Mutating a minibinder against a PaaI family thioesterase

A tryptophan on a helix marks this site on the target, a bacterial PaaI family thioesterase, with neighbouring strands and loops making up the rest. The binder has 80 residues and faces it mainly with strands. All structures and binding effects here are inferred by computation, not observed.

Target sequence: MVEDRLKRLWEFGPMFVEGTPHGAMLGIKFVAIDIDRATLSLPYDKKLVGNKETGVLHGGVLTTLLDQACGLAAIASFKEMMAVATLDLRIDYMRAAEPGKTIIAEAHAYKTTKHIAFVRGIAHEGDVNDPVATSQASFMTTAMGRKSPKKGDRQKAIQELPKPASNPEGQKA

Starting binder sequence: QFSVERPRAEVISPTEVEVTLRDGEVFTLPRKPLEPEQNSEIQTRTIVDEDGDTLTFQMLVEDQGGKLQVIVFVIRERAQ

Modelled complex:
């Protein structure tokens, strides 16, 4: 049921974002999830600074934030919770994030097929109409073994939870 | 029995957030002021209403250049 899946997504979201070494190191926080949507935040942290004279964050920080937000929205868009892998992530960078401000990422899976979710993300500092960056992404399900439980139980114990949507390739775009 | 909404929310004082749900219900929730070096914090409040429903308010409180803002999500779990 949708309600049961949404409850599971709320239990899963913090683990997806904050329970990985990469997310925990950057300080990315789970804020919210709904069907087709996810919201994450990144509190400013001096450890993430790329230019100590200006306080401007390292360039890869926004890439990771948007990849995680979009990945979580993709997971939330499938009718059953499924592992996903990033197919494409493109980021349009409008301006540098202002030092000292928290960055909010809001992601929306605007189209979901049986196997692929198409997701838009916006990173902003409190005003969605003044984005720091936006993203366009696609994710593919890796929900292997879903039909095997009906034949027998062997695969039931190994049904995977969705993996974090981290993708090193996304930082190159 | 389990739903999520993003209500309208406003910081109304150093210690309070006013939250208006889609159905018009209004809640005044305590918030903790941010520490001086803190630019945001997620603060959670849980209320059991008159019908026995559990409402969990997930509040992202942030300092945007000296202006406090709040984004709130409400999780409602209906009583049986």
């Amino acid at each position: 049921m949708v309600e049961d899946r949404l409850k599971r997504l709320w239990e899963f979201g913090p683990m997806f974002v904050e329970g990985t070494p990469h997310g925990a190191m950057l300080g990315i926080k789970f804020v919210a999830i709904d069907i087709d949507r996810a919201t994450l935040s990144l509190p400013y942290d001096k450890k993430l600074v790329g230019n100590k004279e200006t306080g401007v964050l390292h360039g890869g920080v926004l890439t990771t934030l948007l990849d995680q937000a979009c990945g979580l929205a993709a997971i939330a868009s499938f009718k059953e919770m499924m592992a996903v892998a990033t197919l494409d992530l493109r980021i349009d960078y409008m301006r540098a994030a202002e030092p000292g401000k928290t960055i909010i990422a809001e992601a929306h899976a605007y189209k979901t097929t049986k196997h692929i979710a198409f997701v838009r993300g916006i990173a902003h500092e409190g005003d969605v109409n003044d984005p720091v960056a936006t993203s366009q992404a696609s994710f593919m399900t890796t929900a292997m073994g879903r039909k095997s439980p009906k034949k027998g139980d062997r695969q039931k114990a190994i049904q995977e939870l969705p993996k974090p949507a981290s993708n090193p390739e996304g930082q190159k775009a | 029995q389990f739903s999520v909404e993003r209500p309208r929310a406003e910081v109304i004082s150093p210690t309070e957030v006013e939250v208006t749900l889609r159905d018009g219900e209004v809640f005044t929730l305590p918030r903790k002021p941010l520490e001086p070096e803190q630019n945001s914090e997620i603060q959670t409040r849980t209320i059991v209403d008159e019908d026995g429903d559990t409402l969990t308010f997930q509040m992202l409180v942030e300092d945007q250049g000296g202006k406090l803002q709040v984004i709130v999500f409400v999780i409602r779990e209906r009583a049986q």

Each trial mutates the current lead, initially the starting binder, and only a predicted improvement replaces it.

Q: Might the E77W variant be expected to bind more poorly?

A: Yes, far poorer binding is expected. Binder E77 forms a salt bridge with target K7, which neutral tryptophan cannot keep. The variant has no reliable modelled placement, plausibly because that charge pair helps position the binder.

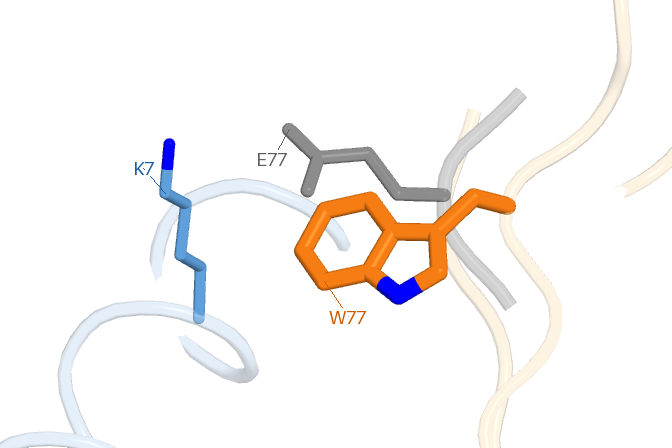
E77W beside target K7, with the old side chain gray, the new one orange and the target's residues blue. Each close-up shows one of several predicted models, with close polar atoms joined by dashes; only those that persist from model to model count as bonds in the text.

Q: Should the variant with F2V and N39Q bind worse than the current lead?

A: Yes, it is predicted to be far worse. Binder F2 lies against target E3, L6, K7 and W10, while binder N39 hydrogen-bonds to target T102 and the Y44 backbone. Valine offers less surface and glutamine may overreach, but the variant's placement is uncertain and neither can be blamed alone.

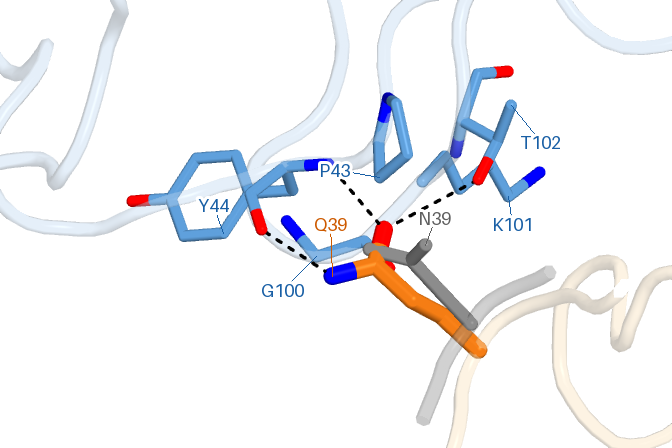
N39Q near target Y44, G100 and T102.

Q: Does combining V4L, N39Y and Q69I improve binding?

A: No, a large regression is predicted. Binder V4 nestles against target L6 and W10, and binder Q69 grazes target G126. Larger side chains at binder positions 4 and 39 might crowd the interface, though no dependable complex emerges to show this.

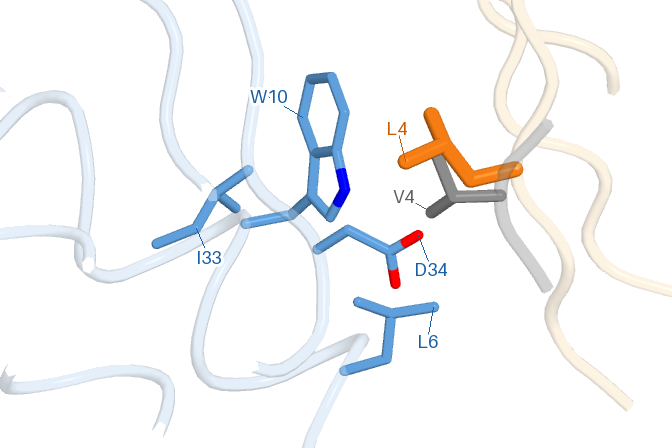
V4L among target L6, W10, I33 and D34.

Q: Is the Q69D variant going to bind worse?

A: Yes, far worse by prediction. Binder Q69 only brushes target G126, too little to explain why the variant finds no convincing fit. Aspartate's negative charge may be unwelcome near target E125.

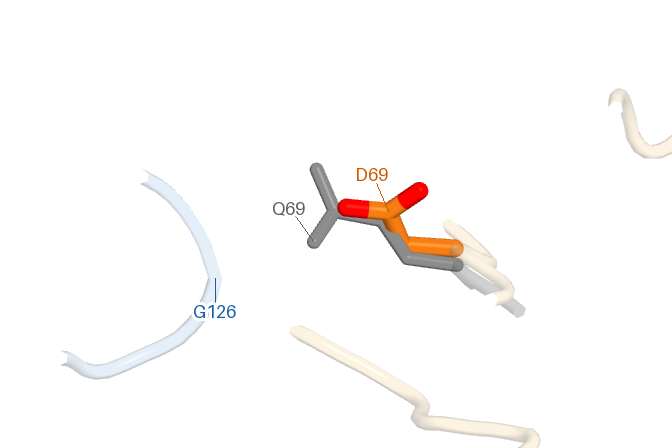
Q69D beside target G126.

Q: Does R6I weaken the interaction?

A: Yes, it is predicted to weaken it greatly. Binder R6 makes a salt bridge with target E106, whereas isoleucine has neither the charge nor the reach. That loss may be why the variant cannot be placed with confidence.

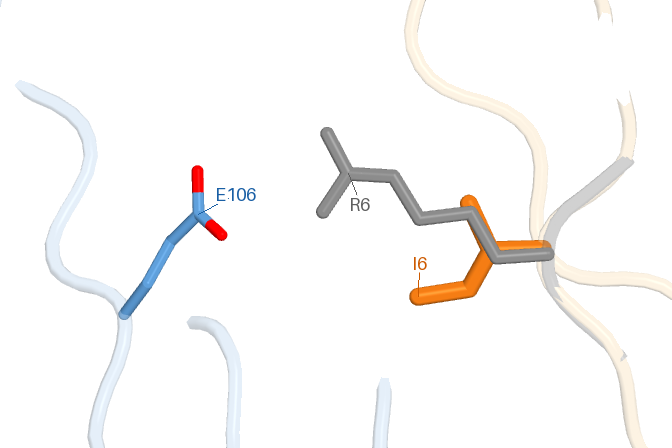
R6I near target E106, with the variant laid onto the earlier design's pose.

Q: Might Q1G with P7A be expected to bind more poorly?

A: No, better binding is expected, and both mutations enter the current lead. Binder Q1 scarcely reaches target E3, but G1 hydrogen-bonds to it through its own backbone, perhaps helped by glycine's flexibility. Binder position 7 makes no lasting contact either way. Elsewhere, binder Q69 gains a hydrogen bond to the target G126 backbone, and binder N39 releases target Y44. Neither mutation can take sole credit.

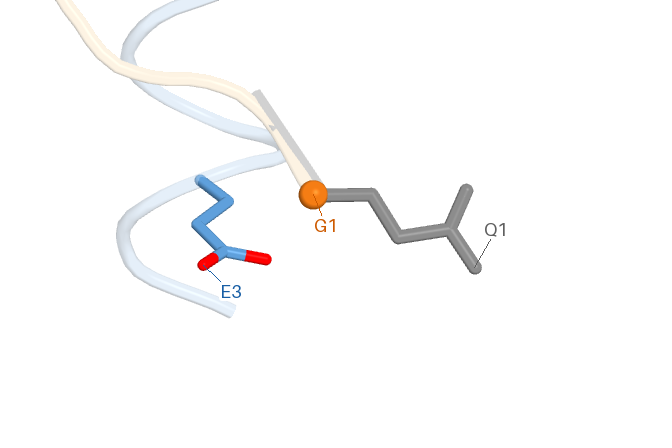
Q1G beside target E3.

Q: Should G1E, L60V and E77P together bind worse than the current lead?

A: Yes, far worse binding is predicted, with no trustworthy bound arrangement. Binder G1 gives up its flexibility, and binder L60, which rests on target V31, S41 and I104, is shortened. Proline removes the charge that pairs with target K7 and may distort its strand. Any of these could contribute.

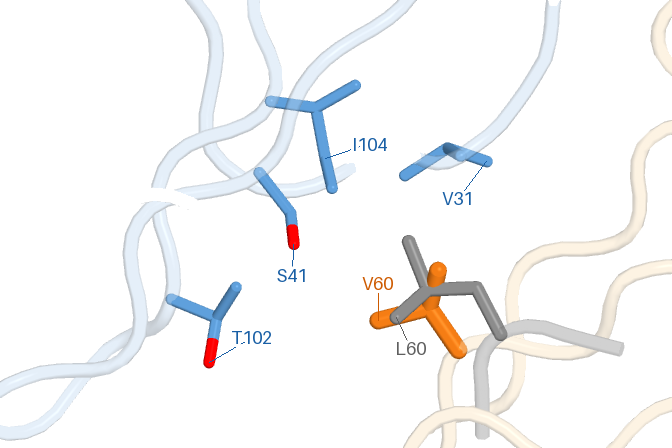
L60V among target V31, S41, T102 and I104.

Q: Does Q64N represent an improvement in binding?

A: Yes, an improvement is predicted, and the mutation is kept. The shorter amide hydrogen-bonds to target K101, which glutamine merely leans on. It keeps the bond to the target E125 backbone but loses that to T102, apparently a favorable exchange.

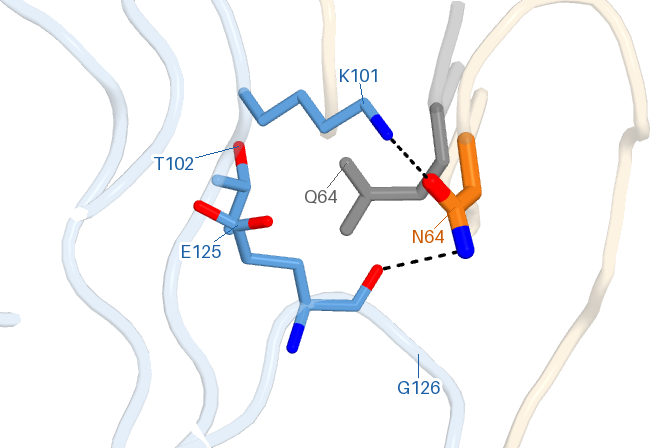
Q64N near target K101, T102 and E125.

Q: Is the F73S variant going to bind worse?

A: Yes, much worse binding is expected. Binder F73 covers target V31 and A32, and small, polar serine probably leaves this hydrophobic patch bare. The variant's position on the target is unresolved.

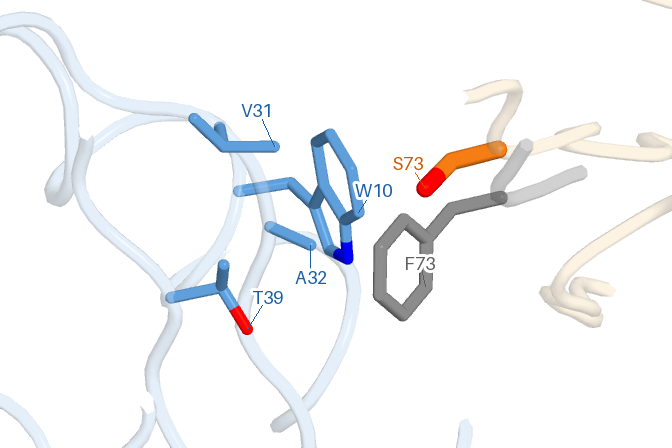
F73S among target W10, V31, A32 and T39.

Q: Does E62M weaken the interaction?

A: No, the predicted interaction tightens greatly, and M62 joins the current lead. Binder E62 only skims target T102, I104, E125 and G126, whereas methionine settles onto T102 and I104. Added nonpolar contact and removal of an acid near target E125 may both help. Binder N39 also regains hydrogen bonds to target Y44 and T102, although binder L60 leaves target I104 and binder N64 loses its bond to target K101.

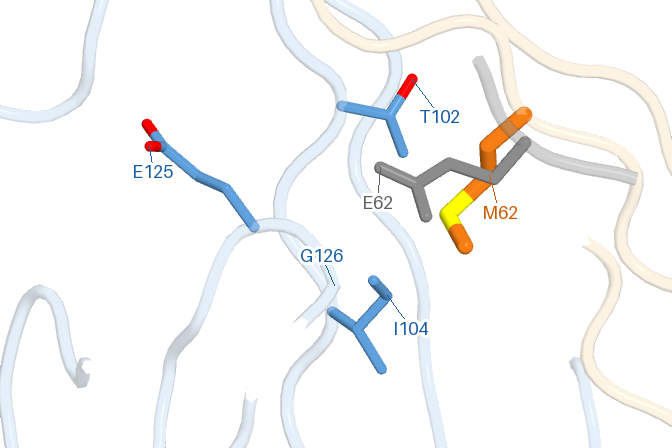
E62M near target T102, I104, E125 and G126.

Q: Might E77W be expected to bind more poorly when made in this lead?

A: Yes, poorer binding is expected, though the drop is smaller than before. Tryptophan lies against target K7, but that contact seems an inadequate substitute for the salt bridge.

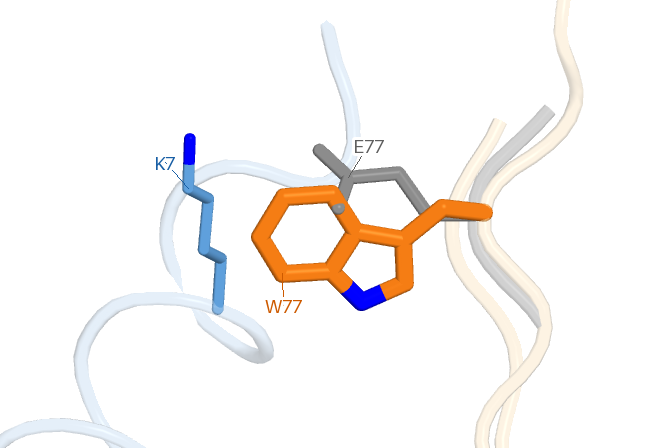
E77W beside target K7.

Q: Should the variant with F2L, M62I and F73V bind worse than the current lead?

A: Yes, it is computed to be far worse. Binder position 2 loses target W10, and position 62 loses target T102. Binder position 73 trades target V31 and T39 for W10, while binder V4 picks up target D34. The replacements remain hydrophobic, suggesting that size and shape matter, but their effects cannot be separated.

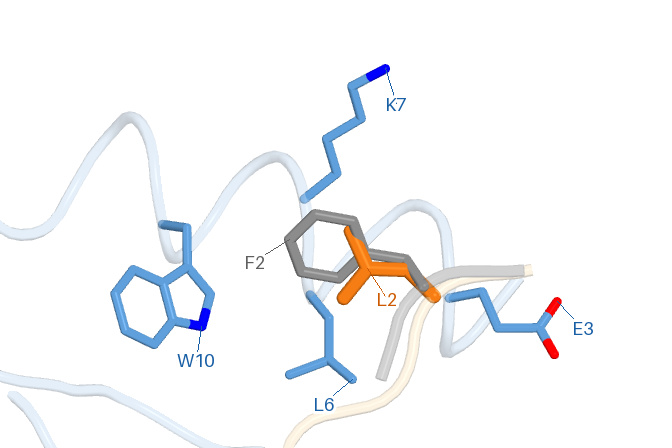
F2L among target E3, L6, K7 and W10.

Q: Does S40V improve binding?

A: No, a large regression is predicted. Valine touches target P43 and T102 but lacks the hydroxyl that hydrogen-bonds to T102. Neighbouring binder N39 also loses its bonds to target Y44 and T102. These polar losses seem to outweigh the added packing, including binder L60's return to target I104.

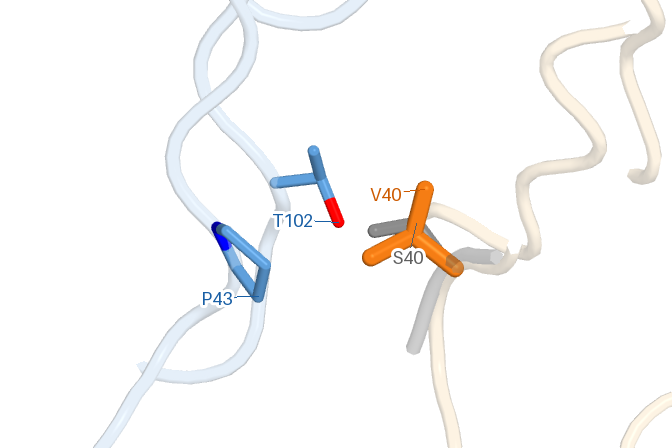
S40V beside target P43 and T102.

Q: Is the variant with T44R, N64Q and Q69L going to bind worse?

A: No, it is predicted to bind better, and all three mutations are carried forward. Binder position 44 has no persistent contact before or after. The restored binder Q64 adds packing against target T102, and binder L69 stays against target G126 without glutamine's hydrogen bond. These small shifts do not clearly explain the gain.

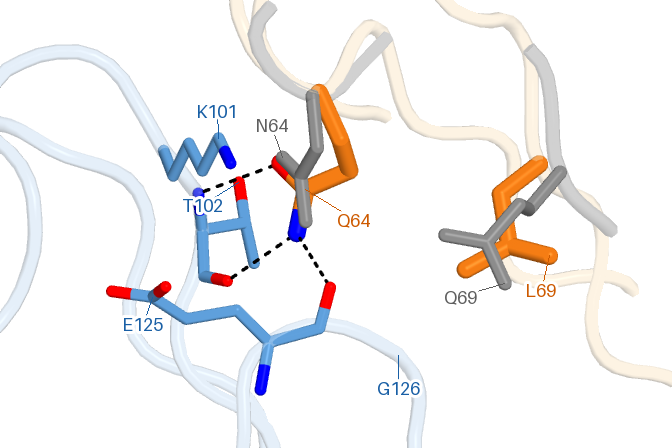
N64Q and Q69L near target K101, T102, E125 and G126.

Q: Does M62N weaken the interaction?

A: Yes, the modelled interaction weakens. Asparagine still meets target T102 but loses I104, consistent with a preference for a long nonpolar side chain. Binder S40 also gains contact with target P43 while losing its hydrogen bond to T102.

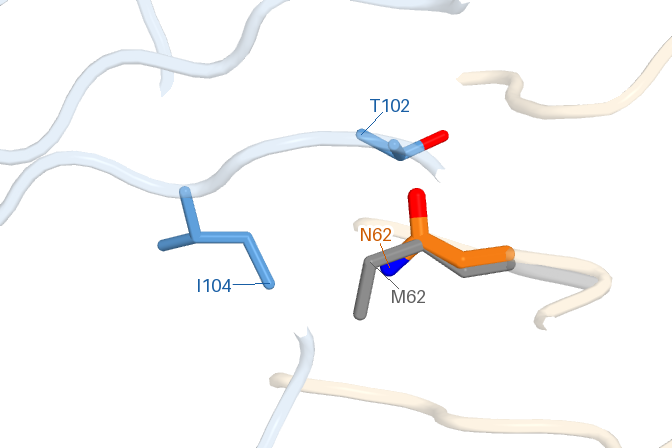
M62N beside target T102 and I104.

Q: Might V4Y, S40A and Q64N together be expected to bind more poorly?

A: Yes, far poorer binding is expected. Binder Y4 keeps target W10 but exchanges L6 for A32 and D34. Binder A40, like valine earlier, loses the hydrogen bond to target T102. Binder N64 retains glutamine's contacts, while binder L69 leaves target G126. The missing hydroxyl is one suspect, but this trial does not isolate it.

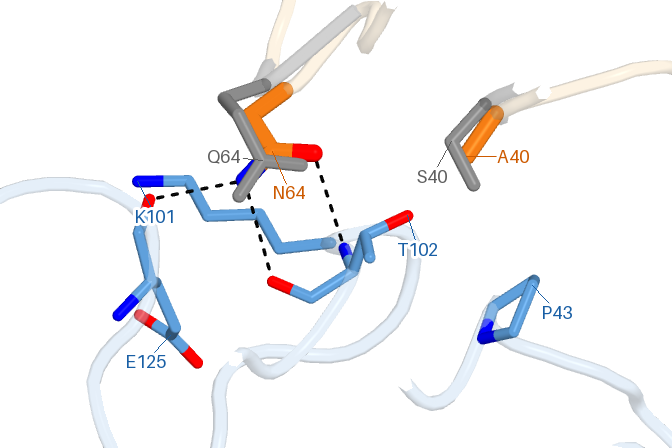
Q64N and S40A near target P43, K101, T102 and E125.

The best design overall carries Q1G, P7A, T44R, E62M and Q69L, with position 64 back at glutamine. It is predicted to bind far better than the start, and its interface is modelled with confidence.

Final binder sequence: GFSVERARAEVISPTEVEVTLRDGEVFTLPRKPLEPEQNSEIQRRTIVDEDGDTLTFQMLVMDQGGKLLVIVFVIRERAQ

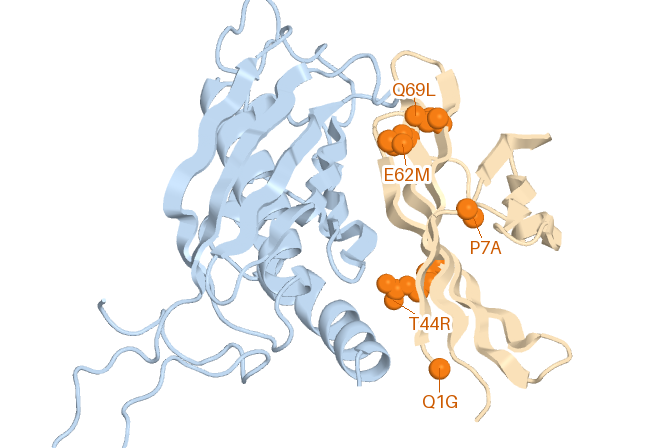
The final complex, with the target pale blue, the binder pale orange and side chains that differ from the start as orange spheres.

Against this target, the predictions favor broad hydrophobic cover: binder F2, V4 and I75 around target W10, binder I42, L60 and F73 over target V31, and a long nonpolar side chain such as binder M62 reaching target T102 and I104. They also favor complementary charges, with binder R6 facing target E106 and binder E77 facing target K7. Along the target's loops they favor hydrogen-bonding groups, namely binder N39, the S40 hydroxyl and an amide at position 64, whose best length may depend on its neighbours. They argue against removing either salt bridge, shrinking the aromatic residues, losing that hydroxyl, or placing an acid at binder position 62 or 69.